Client: My target is the PsbP C-terminal domain-containing protein from Winogradskyella flava, possibly just one domain of it: MNKLRTVLATIVLLIIVSCGESETQKTFSNDNYSIDYPGSWDFDDSGKFNTKFLIYSNAEILDGFRENINLTVQNLPVNTTLKQFEEATNQQLSQIPKSKIIKSNIIKRNGKDVFEIVWQGYVTNNDLKFKQHCYLEDNKAHIVTFTAKQDTYEKYEEKASEILNSFTLK

My starting binder is an antibody Fv: VH: QVQLQQSGGGSVKPGGSLKLSCSASGFDFGKAFLSWVRQTPEKRLEWVASMVFGRILLYPDTVKGRFTISRDTVKNIVYLQMSSLRSEDTAMYYCVRDLKGLDYWGQGTTVTVSS VL: DVLLTQTPLSLPVSLGEQASISCRSSQSHLQGNENMVIEWYLQKPGQSPKLLIYKTSSRASGVPDRFSGSGSGTDFTLKISRVEAEDLGIYYCFQFAQLPATFGGGTKLEIK

A model of the two together, with the target as the first chain:
């Protein structure tokens, strides 16, 4: 059984070396909000697609899709409730081809109610899956969206959730 | 040394097809957003296609269904396949990189649709 | 569709003078889009367009500081504090905040 012990020791050393590697986290912050993301991911705040920022994954270049997290800010009618926003969102999503709502609920984050939704559909000729956190304050919605292909969503979901959960509305 | 070198233009009759090519070098092609923008004889600029996030293809209604943006990631070439061409498609066609804005433009390729 | 209207269509100037070019968006901030930003491009005679300003007010790499962009809501301005001969050409504003992406009609900056 000496070969088995040698294999286990090698596996443990490889695991320790891999676990010892850490990505430098970066923070984007301004007067209104902040978010943390892995330093190996790219950041763009140039305003593309009506976003305050875009954060891109650094992997999967060979499959041609870049997973991303973005922030959009929308003005809302006065007195729009989170429940009304949830209902409107669900109605809007029902119009998307192959749409399927996986999860839709109100969660608590730092003492605030946040609308969380996970859904998938056929968007721009791709089978995509989304996780969104929607923050309603001051007649505005801050919508943080993780976007991935359906077949790779689970690969990124844990890291993307860490990024989404780091979002702080000040 | 970013380079976008274009080819494949020409003259064609209405209803015809052309495929424009744009060879890219000097930047990470796989991470880039890529666009085609055309300039009419009247000097108006019109966006006609984008490839974003690597695989999302975007078009205005004026060309949707007639134009297709595509790429070859081994050769670092972006294409614009144009079909069912109309006289209003006559323009100079630019291949464009979009990083923080449309920050690098190819030299342009003329497409003329007449007669 | 977001329509960008530029004024003036032609702007004659003397070298060394200030120039100001306006871009007005058809979409107001009351339509729920807080994030509307624009870009400015210069096309010199015989050349491809070049990026001057992105995100409404950020100068692109290599752009002289005599160029400045400003604005919010529906009204945006490009200012050239001291026009030089190399600044002559057609200026375009552009938005890719909403699909379809759209350009303004252009403003020709020329001598006189």
């Amino acid at each position: 059984m000496n070969k088995l012990r040698t294999v286990l020791a090698t596996i443990v050393l490889l695991i320790i070396v891999s676990c010892g590697e850490s990505e430098t986290q970066k923070t984007f912050s301004n007067d209104n909000y902040s978010i943390d993301y892995p330093g190996s991911w790219d950041f763009d705040d140039s305003g593309k697609f009506n976003t305050k920022f875009l954060i891109y994954s650094n992997a999967e270049i060979l499959d041609g899709f870049r997973e991303n997290i973005n922030l959009t800010v929308q003005n809302l009618p006065v007195n729009t409730t989170l429940k009304q926003f949830e209902e409107a969102t669900n109605q809007q999503l029902s119009q998307i081809p192959k749409s399927k709502i996986i999860k839709s609920n109100i969660i608590k984050r730092n003492g605030k109610d946040v609308f969380e939704i996970v859904w998938q559909g056929y968007v721009t000729n791709n089978d995509l899956k989304f996780k969104q956190h929607c923050y309603l304050e001051d007649n505005k919605a801050h919508i943080v969206t993780f976007t991935a292909k359906q077949d790779t969503y689970e690969k990124y979901e844990e890291k993307a959730s860490e990024i989404l959960n780091s979002f702080t509305l000040k | 040394q970013v380079q976008l070198q274009q080819s494949g233009g020409g003259s064609v009759k209405p209803g015809g097809s052309l495929k424009l090519s744009c060879s890219a070098s000097g930047f990470d092609f796989g991470k880039a957003f890529l666009s085609w923008v055309r300039q009419t004889p009247e000097k108006r600029l019109e966006w006609v296609a984008s490839m974003v996030f690597g695989r999302i293809l975007l078009y205005p209604d004026t060309v949707k269904g007639r134009f297709t943006i595509s790429r070859d990631t081994v050769k670092n070439i972006v294409y614009l396949q144009m079909s069912s061409l109309r006289s209003e498609d006559t323009a100079m066609y630019y291949c464009v990189r979009d990083l923080k804005g449309l920050d690098y433009w190819g030299q342009g390729t003329t497409v003329t649709v007449s007669s | 569709d977001v329509l960008l209207t530029q004024t003036p269509l032609s702007l004659p100037v003397s070298l060394g003078e200030q120039a100001s070019i306006s871009c007005r968006s058809s979409q107001s901030h009351l339509q729920g889009n807080e994030n509307m930003v624009i870009e400015w491009y210069l096309q010199k005679p015989g050349q491809s367009p070049k990026l001057l300003i992105y995100k409404t007010s950020s100068r692109a790499s290599g752009v002289p500081d005599r160029f400045s962009g400003s604005g919010s809501g529906t009204d945006f301005t490009l200012k050239i504090s001291r026009v030089e001969a190399e600044d002559l050409g057609i200026y375009y504003c552009f938005q890719f905040a909403q699909l379809p992406a759209t350009f303004g009609g252009g403003t020709k900056l020329e001598i006189k």

How does it sit?

Consultant: All structures and outcomes here are model predictions, untested by experiment. H: and L: mark the heavy and light chains, each numbered sequentially; unprefixed residues are the target's.

The antibody surrounds the loop from D45 to N50. H:F33, H:V52, H:F53, H:L58 and L:F96 gather around F49, while H:D98 pairs with K48 and L:K55 with D45. The second heavy-chain binding loop, CDR-H2, also reaches G64 through R66.

Client: Is L:G32A a better binder, a worse one, or equivalent?

Consultant: Predicted to be equivalent, so the start stands. This CDR-L1 glycine makes a backbone hydrogen bond with N75. Alanine only grazes Q74 and N75, suggesting that bond is dispensable.

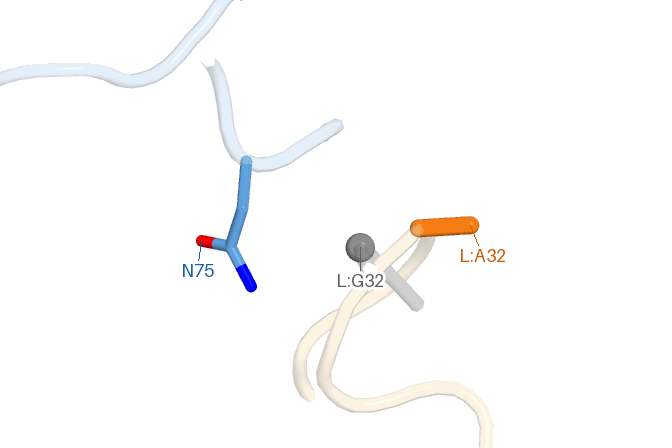
L:G32A beside N75, with old side chains in gray, new ones in orange and target residues in blue. Dashes in these pictures mark polar contacts in a single prediction; a bond that most other predictions lack is treated as absent in the text.

Client: Does H:D98A gain or lose affinity?

Consultant: It is predicted to lose a great deal, and is dropped. Alanine removes the CDR-H3 salt bridge to K48, and no reliable pose emerges. A methyl group probably offers too little in exchange.

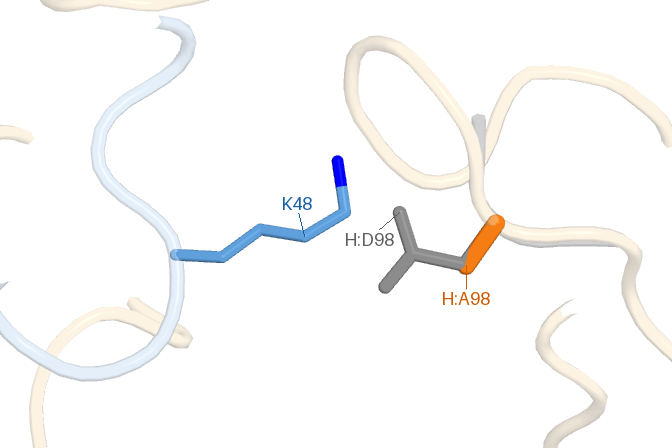
H:D98A near K48, overlaid on the earlier pose.

Client: Would you tag H:V52F better, worse or a tie?

Consultant: Worse, by prediction, so valine stays. Valine rests against F49; phenylalanine reaches K48 too. Despite some new contacts elsewhere, H:F53 loses F49 and H:L99 loses its backbone bond to K48. The ring seems to crowd its neighbors.

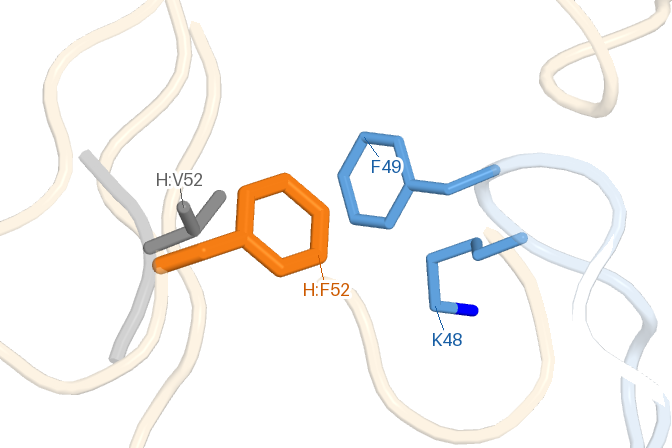
H:V52F with K48 and F49.

Client: Your call on L:G32Q: keep, cut or indifferent?

Consultant: Indifferent; predicted binding is flat, and glycine stays. Like alanine, glutamine gives up the N75 bond and merely brushes Q74 and N75.

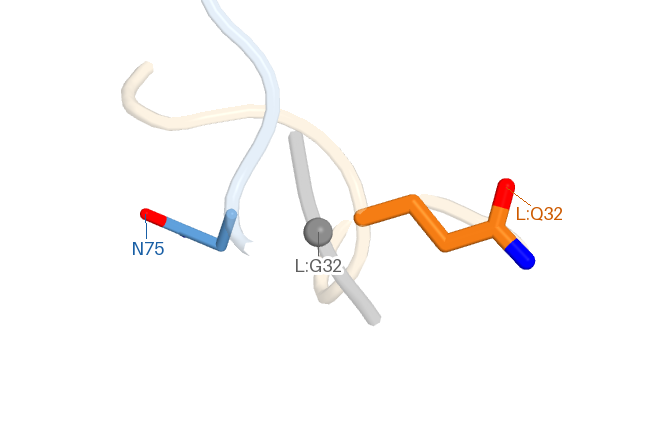
L:G32Q beside N75.

Client: Does L:K55D hurt binding?

Consultant: Yes, severely in the model, so it is discarded. This CDR-L2 lysine lies against D45 and S46, bonding to both the backbone and carboxylate of D45. Aspartate yields no trustworthy pose, plausibly because two negative charges would face each other.

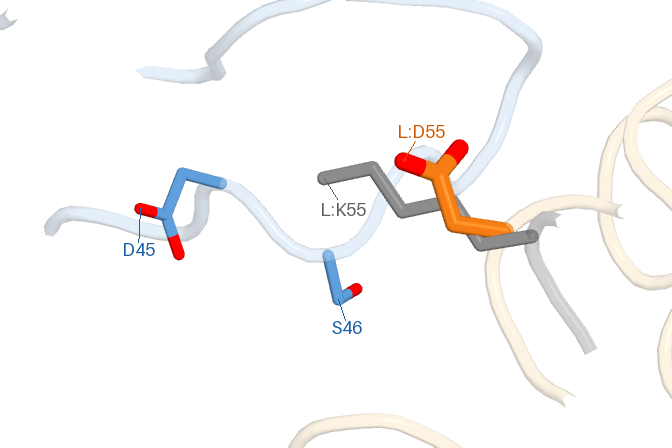
L:K55D with D45 and S46.

Client: Does H:D98L make a better binder?

Consultant: Yes, by prediction, and it becomes the best design so far. Leucine trades the salt bridge for packing against K48, while H:F53 gains contact with R66 and L:Q31 bonds to N50. Lysine has a long hydrocarbon stem, which leucine can probably cover and alanine cannot. Charge evidently isn't essential here.

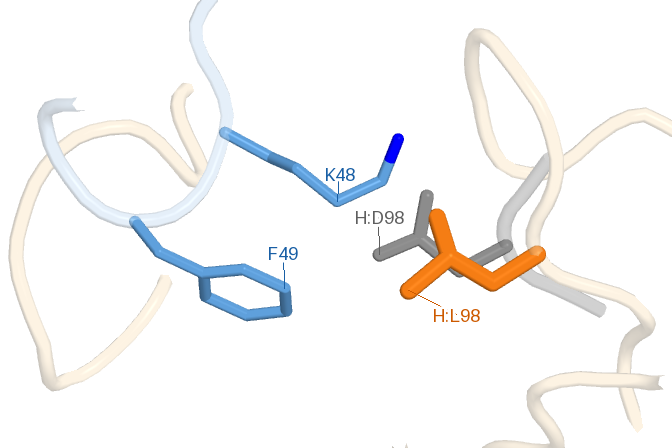
H:D98L with K48 and F49.

Client: Building on that, how do you rate H:V52H?

Consultant: A far worse binder in the prediction, so it goes. Valine's contact with F49 gives way to no dependable pose. Both rings have now fared poorly, suggesting a tight space, and histidine adds polarity to a greasy patch.

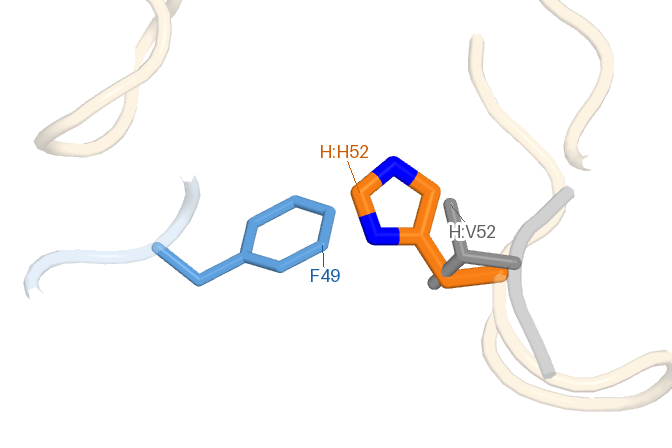
H:V52H near F49, overlaid on the earlier pose.

Client: Is affinity gained or lost with H:I56F?

Consultant: Predicted affinity falls sharply, so isoleucine stays. It sits in CDR-H2 against F65 and T124. Phenylalanine keeps both and adds N126 and L128, so the contacts don't explain the loss.

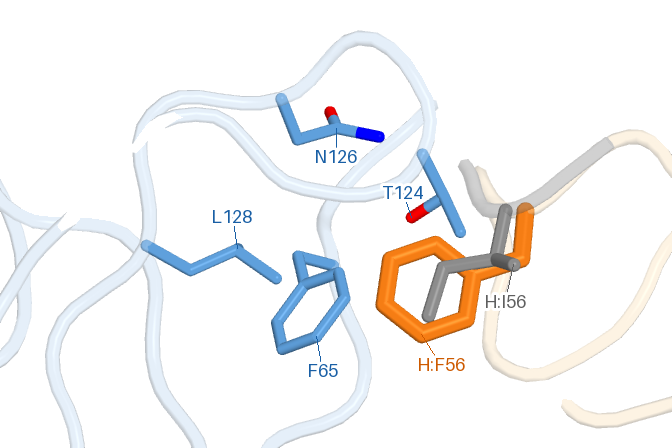
H:I56F with F65, T124, N126 and L128.

Client: Better, worse or a tie for L:A97G?

Consultant: A predicted tie, and it isn't adopted. The CDR-L3 backbone bond to N50 disappears, as does the L:K55 salt bridge. New contacts may compensate: H:L98 meets F49, and CDR-L1 adds bonds to Q74 and N75.

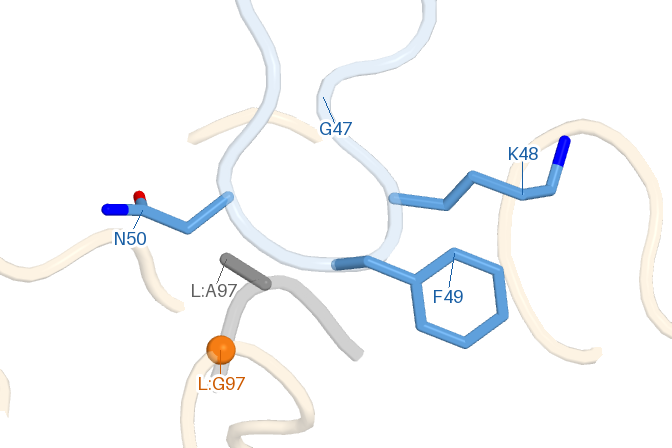
L:A97G beside G47 through N50.

Client: Should I keep H:F33L, cut it, or not care?

Consultant: Cut; modelled binding worsens greatly. In the best design so far, this CDR-H1 ring leans on Y56. Leucine gives no reliable pose, perhaps because it cannot replace that broad aromatic face.

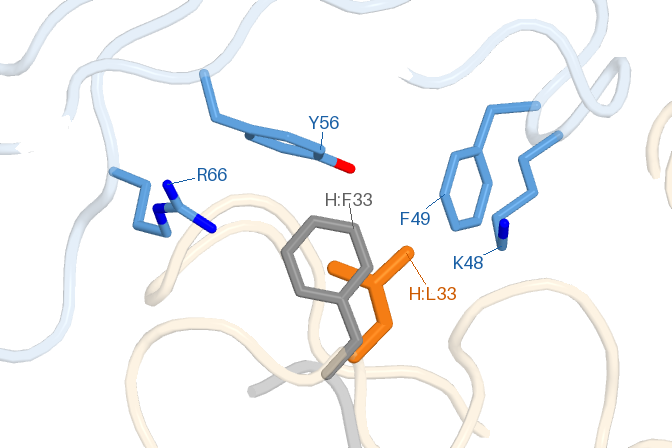
H:F33L with K48, F49, Y56 and R66.

Client: Does H:F53K harm binding?

Consultant: Yes, the predicted damage is large, and phenylalanine stays. It nestles among F49, L54, Y56, R66 and N68, and bonds backbone to backbone with R66. Lysine finds no convincing pose, probably because it brings positive charge into a largely hydrophobic site beside an arginine.

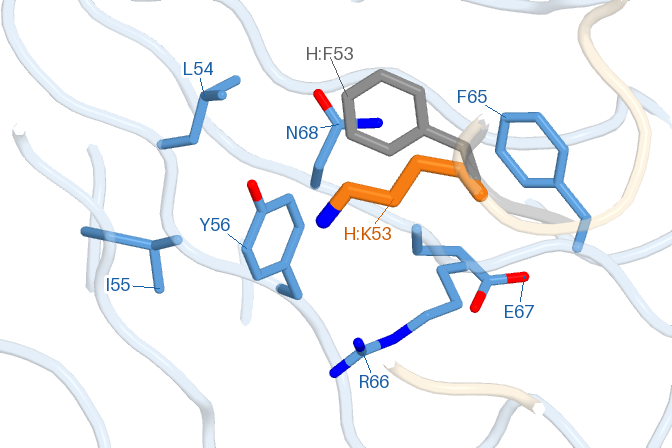
H:F53K near L54, Y56, R66 and N68, overlaid on the earlier pose.

Client: Is the binder improved by H:G54P?

Consultant: No, it is predicted to be worse and is set aside. Glycine scarcely touches G64, and proline adds only a glancing contact with R66. Next door, H:F53 loses its backbone bond to R66, suggesting proline distorts the loop.

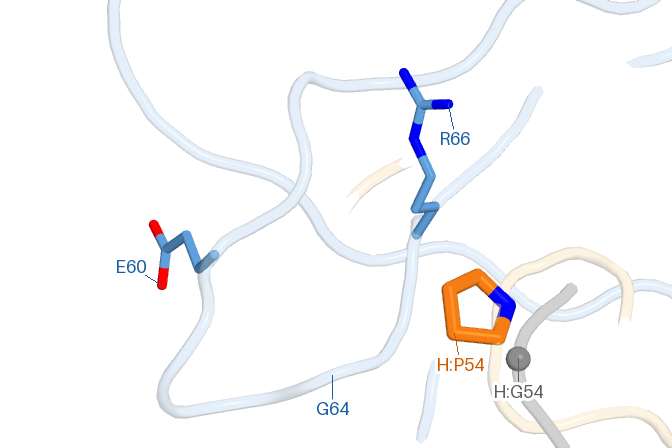
H:G54P with E60, G64 and R66.

Client: How do you evaluate H:G54S?

Consultant: As a far worse binder, by prediction; glycine remains. Serine reaches F65, but H:F53 comes away from F49. Both substitutions disturb that neighbor, so the loop may need a backbone shape that glycine adopts most easily.

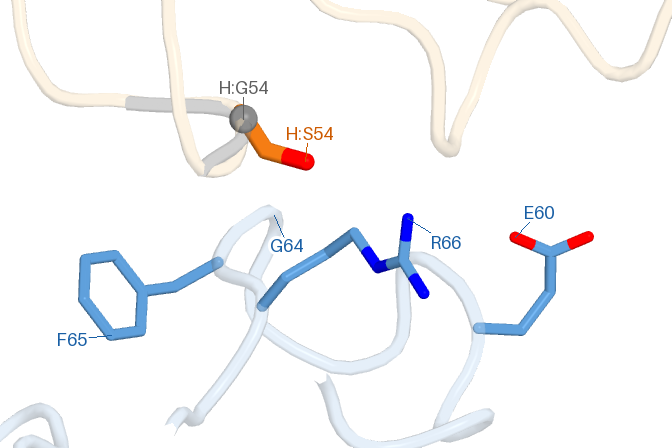
H:G54S with E60, G64, F65 and R66.

Client: What does L:V37N do to affinity?

Consultant: It gains predicted affinity, making H:D98L + L:V37N the best design so far. In CDR-L1, valine simply rests on G47. Asparagine hydrogen-bonds to the G47 backbone and uses its own backbone to bond with N50. An amide seems well suited to this polar loop edge.

The pose also shifts, which may contribute. H:L98 meets F49, L:Y54 meets S46, and L:N35 bonds to N50 in place of L:Q31. The L:K55 salt bridge and the L:F96 backbone bond to F49 are lost.

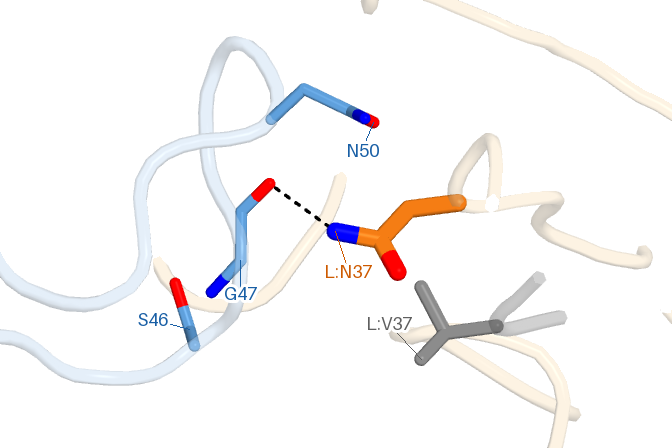
L:V37N with S46, G47 and N50.

Client: Which tag does H:R55E get?

Consultant: Better in the model, so it joins the best design so far. Arginine lies along D63, G64 and F65, with its positive charge close to K149. Glutamate still touches G64 and F65, bonds to the F65 backbone and forms a salt bridge with K149, apparently turning repulsion into attraction. L:E34 also pairs with K140.

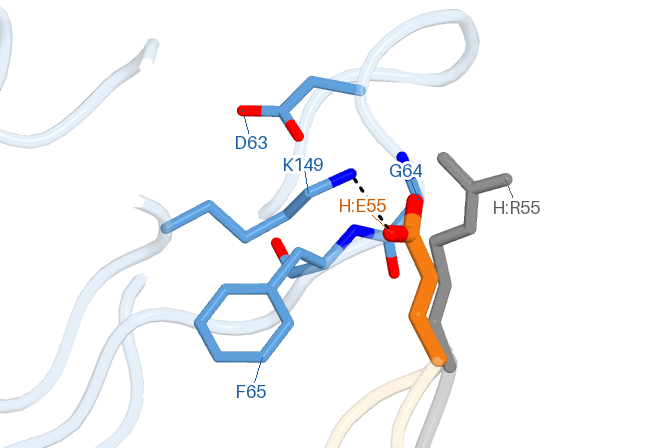
H:R55E with D63, G64, F65 and K149.

Client: Keep, cut or indifferent on H:L99F?

Consultant: Cut; predicted binding worsens. Both residues make the same backbone bond from CDR-H3 to K48, so the ring adds no contact. The cost may be indirect, since L:G32 and L:N35 lose their bonds to N75 and N50.

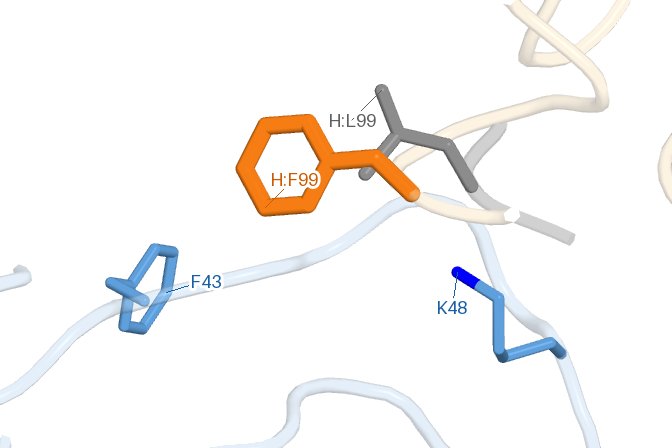
H:L99F with F43 and K48.

Client: Does L:F96Q hurt binding?

Consultant: Yes, by prediction, so it is left out. Glutamine swaps CDR-L3 ring packing on F49 for contact with K48 and a backbone bond to F49. The pose moves, adding some contacts but separating H:K31 from D42 and H:F33 from K48. The aromatic contact probably helps seat the antibody.

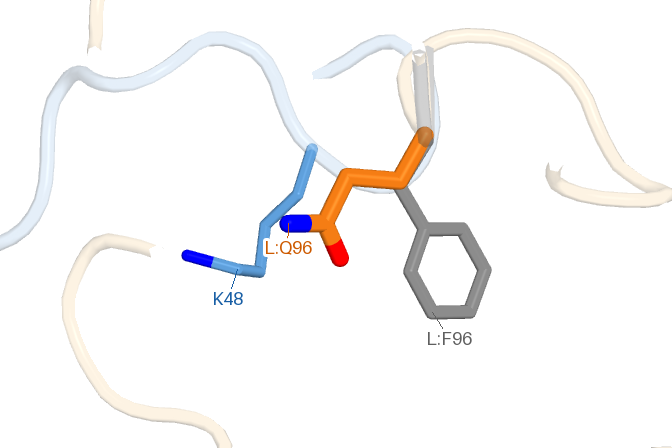
L:F96Q near K48, with the old binder overlaid on the new pose.

Client: Which design comes out on top?

Consultant: H:D98L + L:V37N + H:R55E, which has a confidently modelled interface and is predicted to bind far better than the start: VH: QVQLQQSGGGSVKPGGSLKLSCSASGFDFGKAFLSWVRQTPEKRLEWVASMVFGEILLYPDTVKGRFTISRDTVKNIVYLQMSSLRSEDTAMYYCVRLLKGLDYWGQGTTVTVSS VL: DVLLTQTPLSLPVSLGEQASISCRSSQSHLQGNENMNIEWYLQKPGQSPKLLIYKTSSRASGVPDRFSGSGSGTDFTLKISRVEAEDLGIYYCFQFAQLPATFGGGTKLEIK

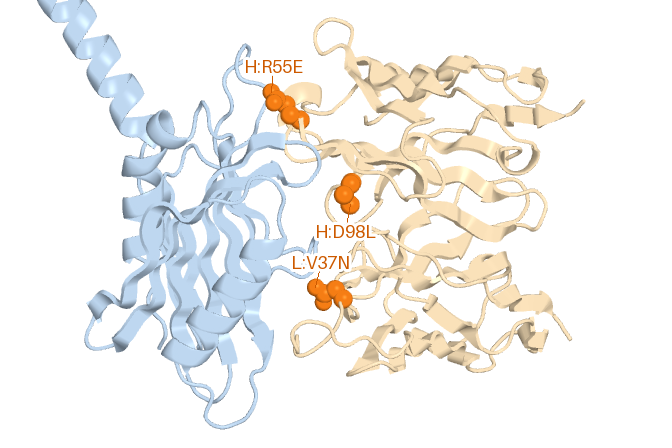
The final complex, with the target pale blue, the binder pale orange and changed side chains as orange spheres.

Client: What does this target want from a binder?

Consultant: The predictions favor a snug hydrophobic cradle around K48, F49 and Y56: aromatic rings at H:F33, H:F53 and L:F96, compact valine at H:V52, and leucine at position 98 of the heavy chain. Around it they favor complementary polar groups: glutamate at heavy 55 facing K149, asparagine at light 37 for G47 and N50, and L:K55 beside D45. H:G54 is best left as glycine, while L:G32 and L:A97 tolerate the changes tried.

They disfavor like charges near D45 or K149, lysine at H:F53, alanine at heavy 98, and rings at H:V52, H:I56 or H:L99. Extra contacts alone do not ensure better predicted binding.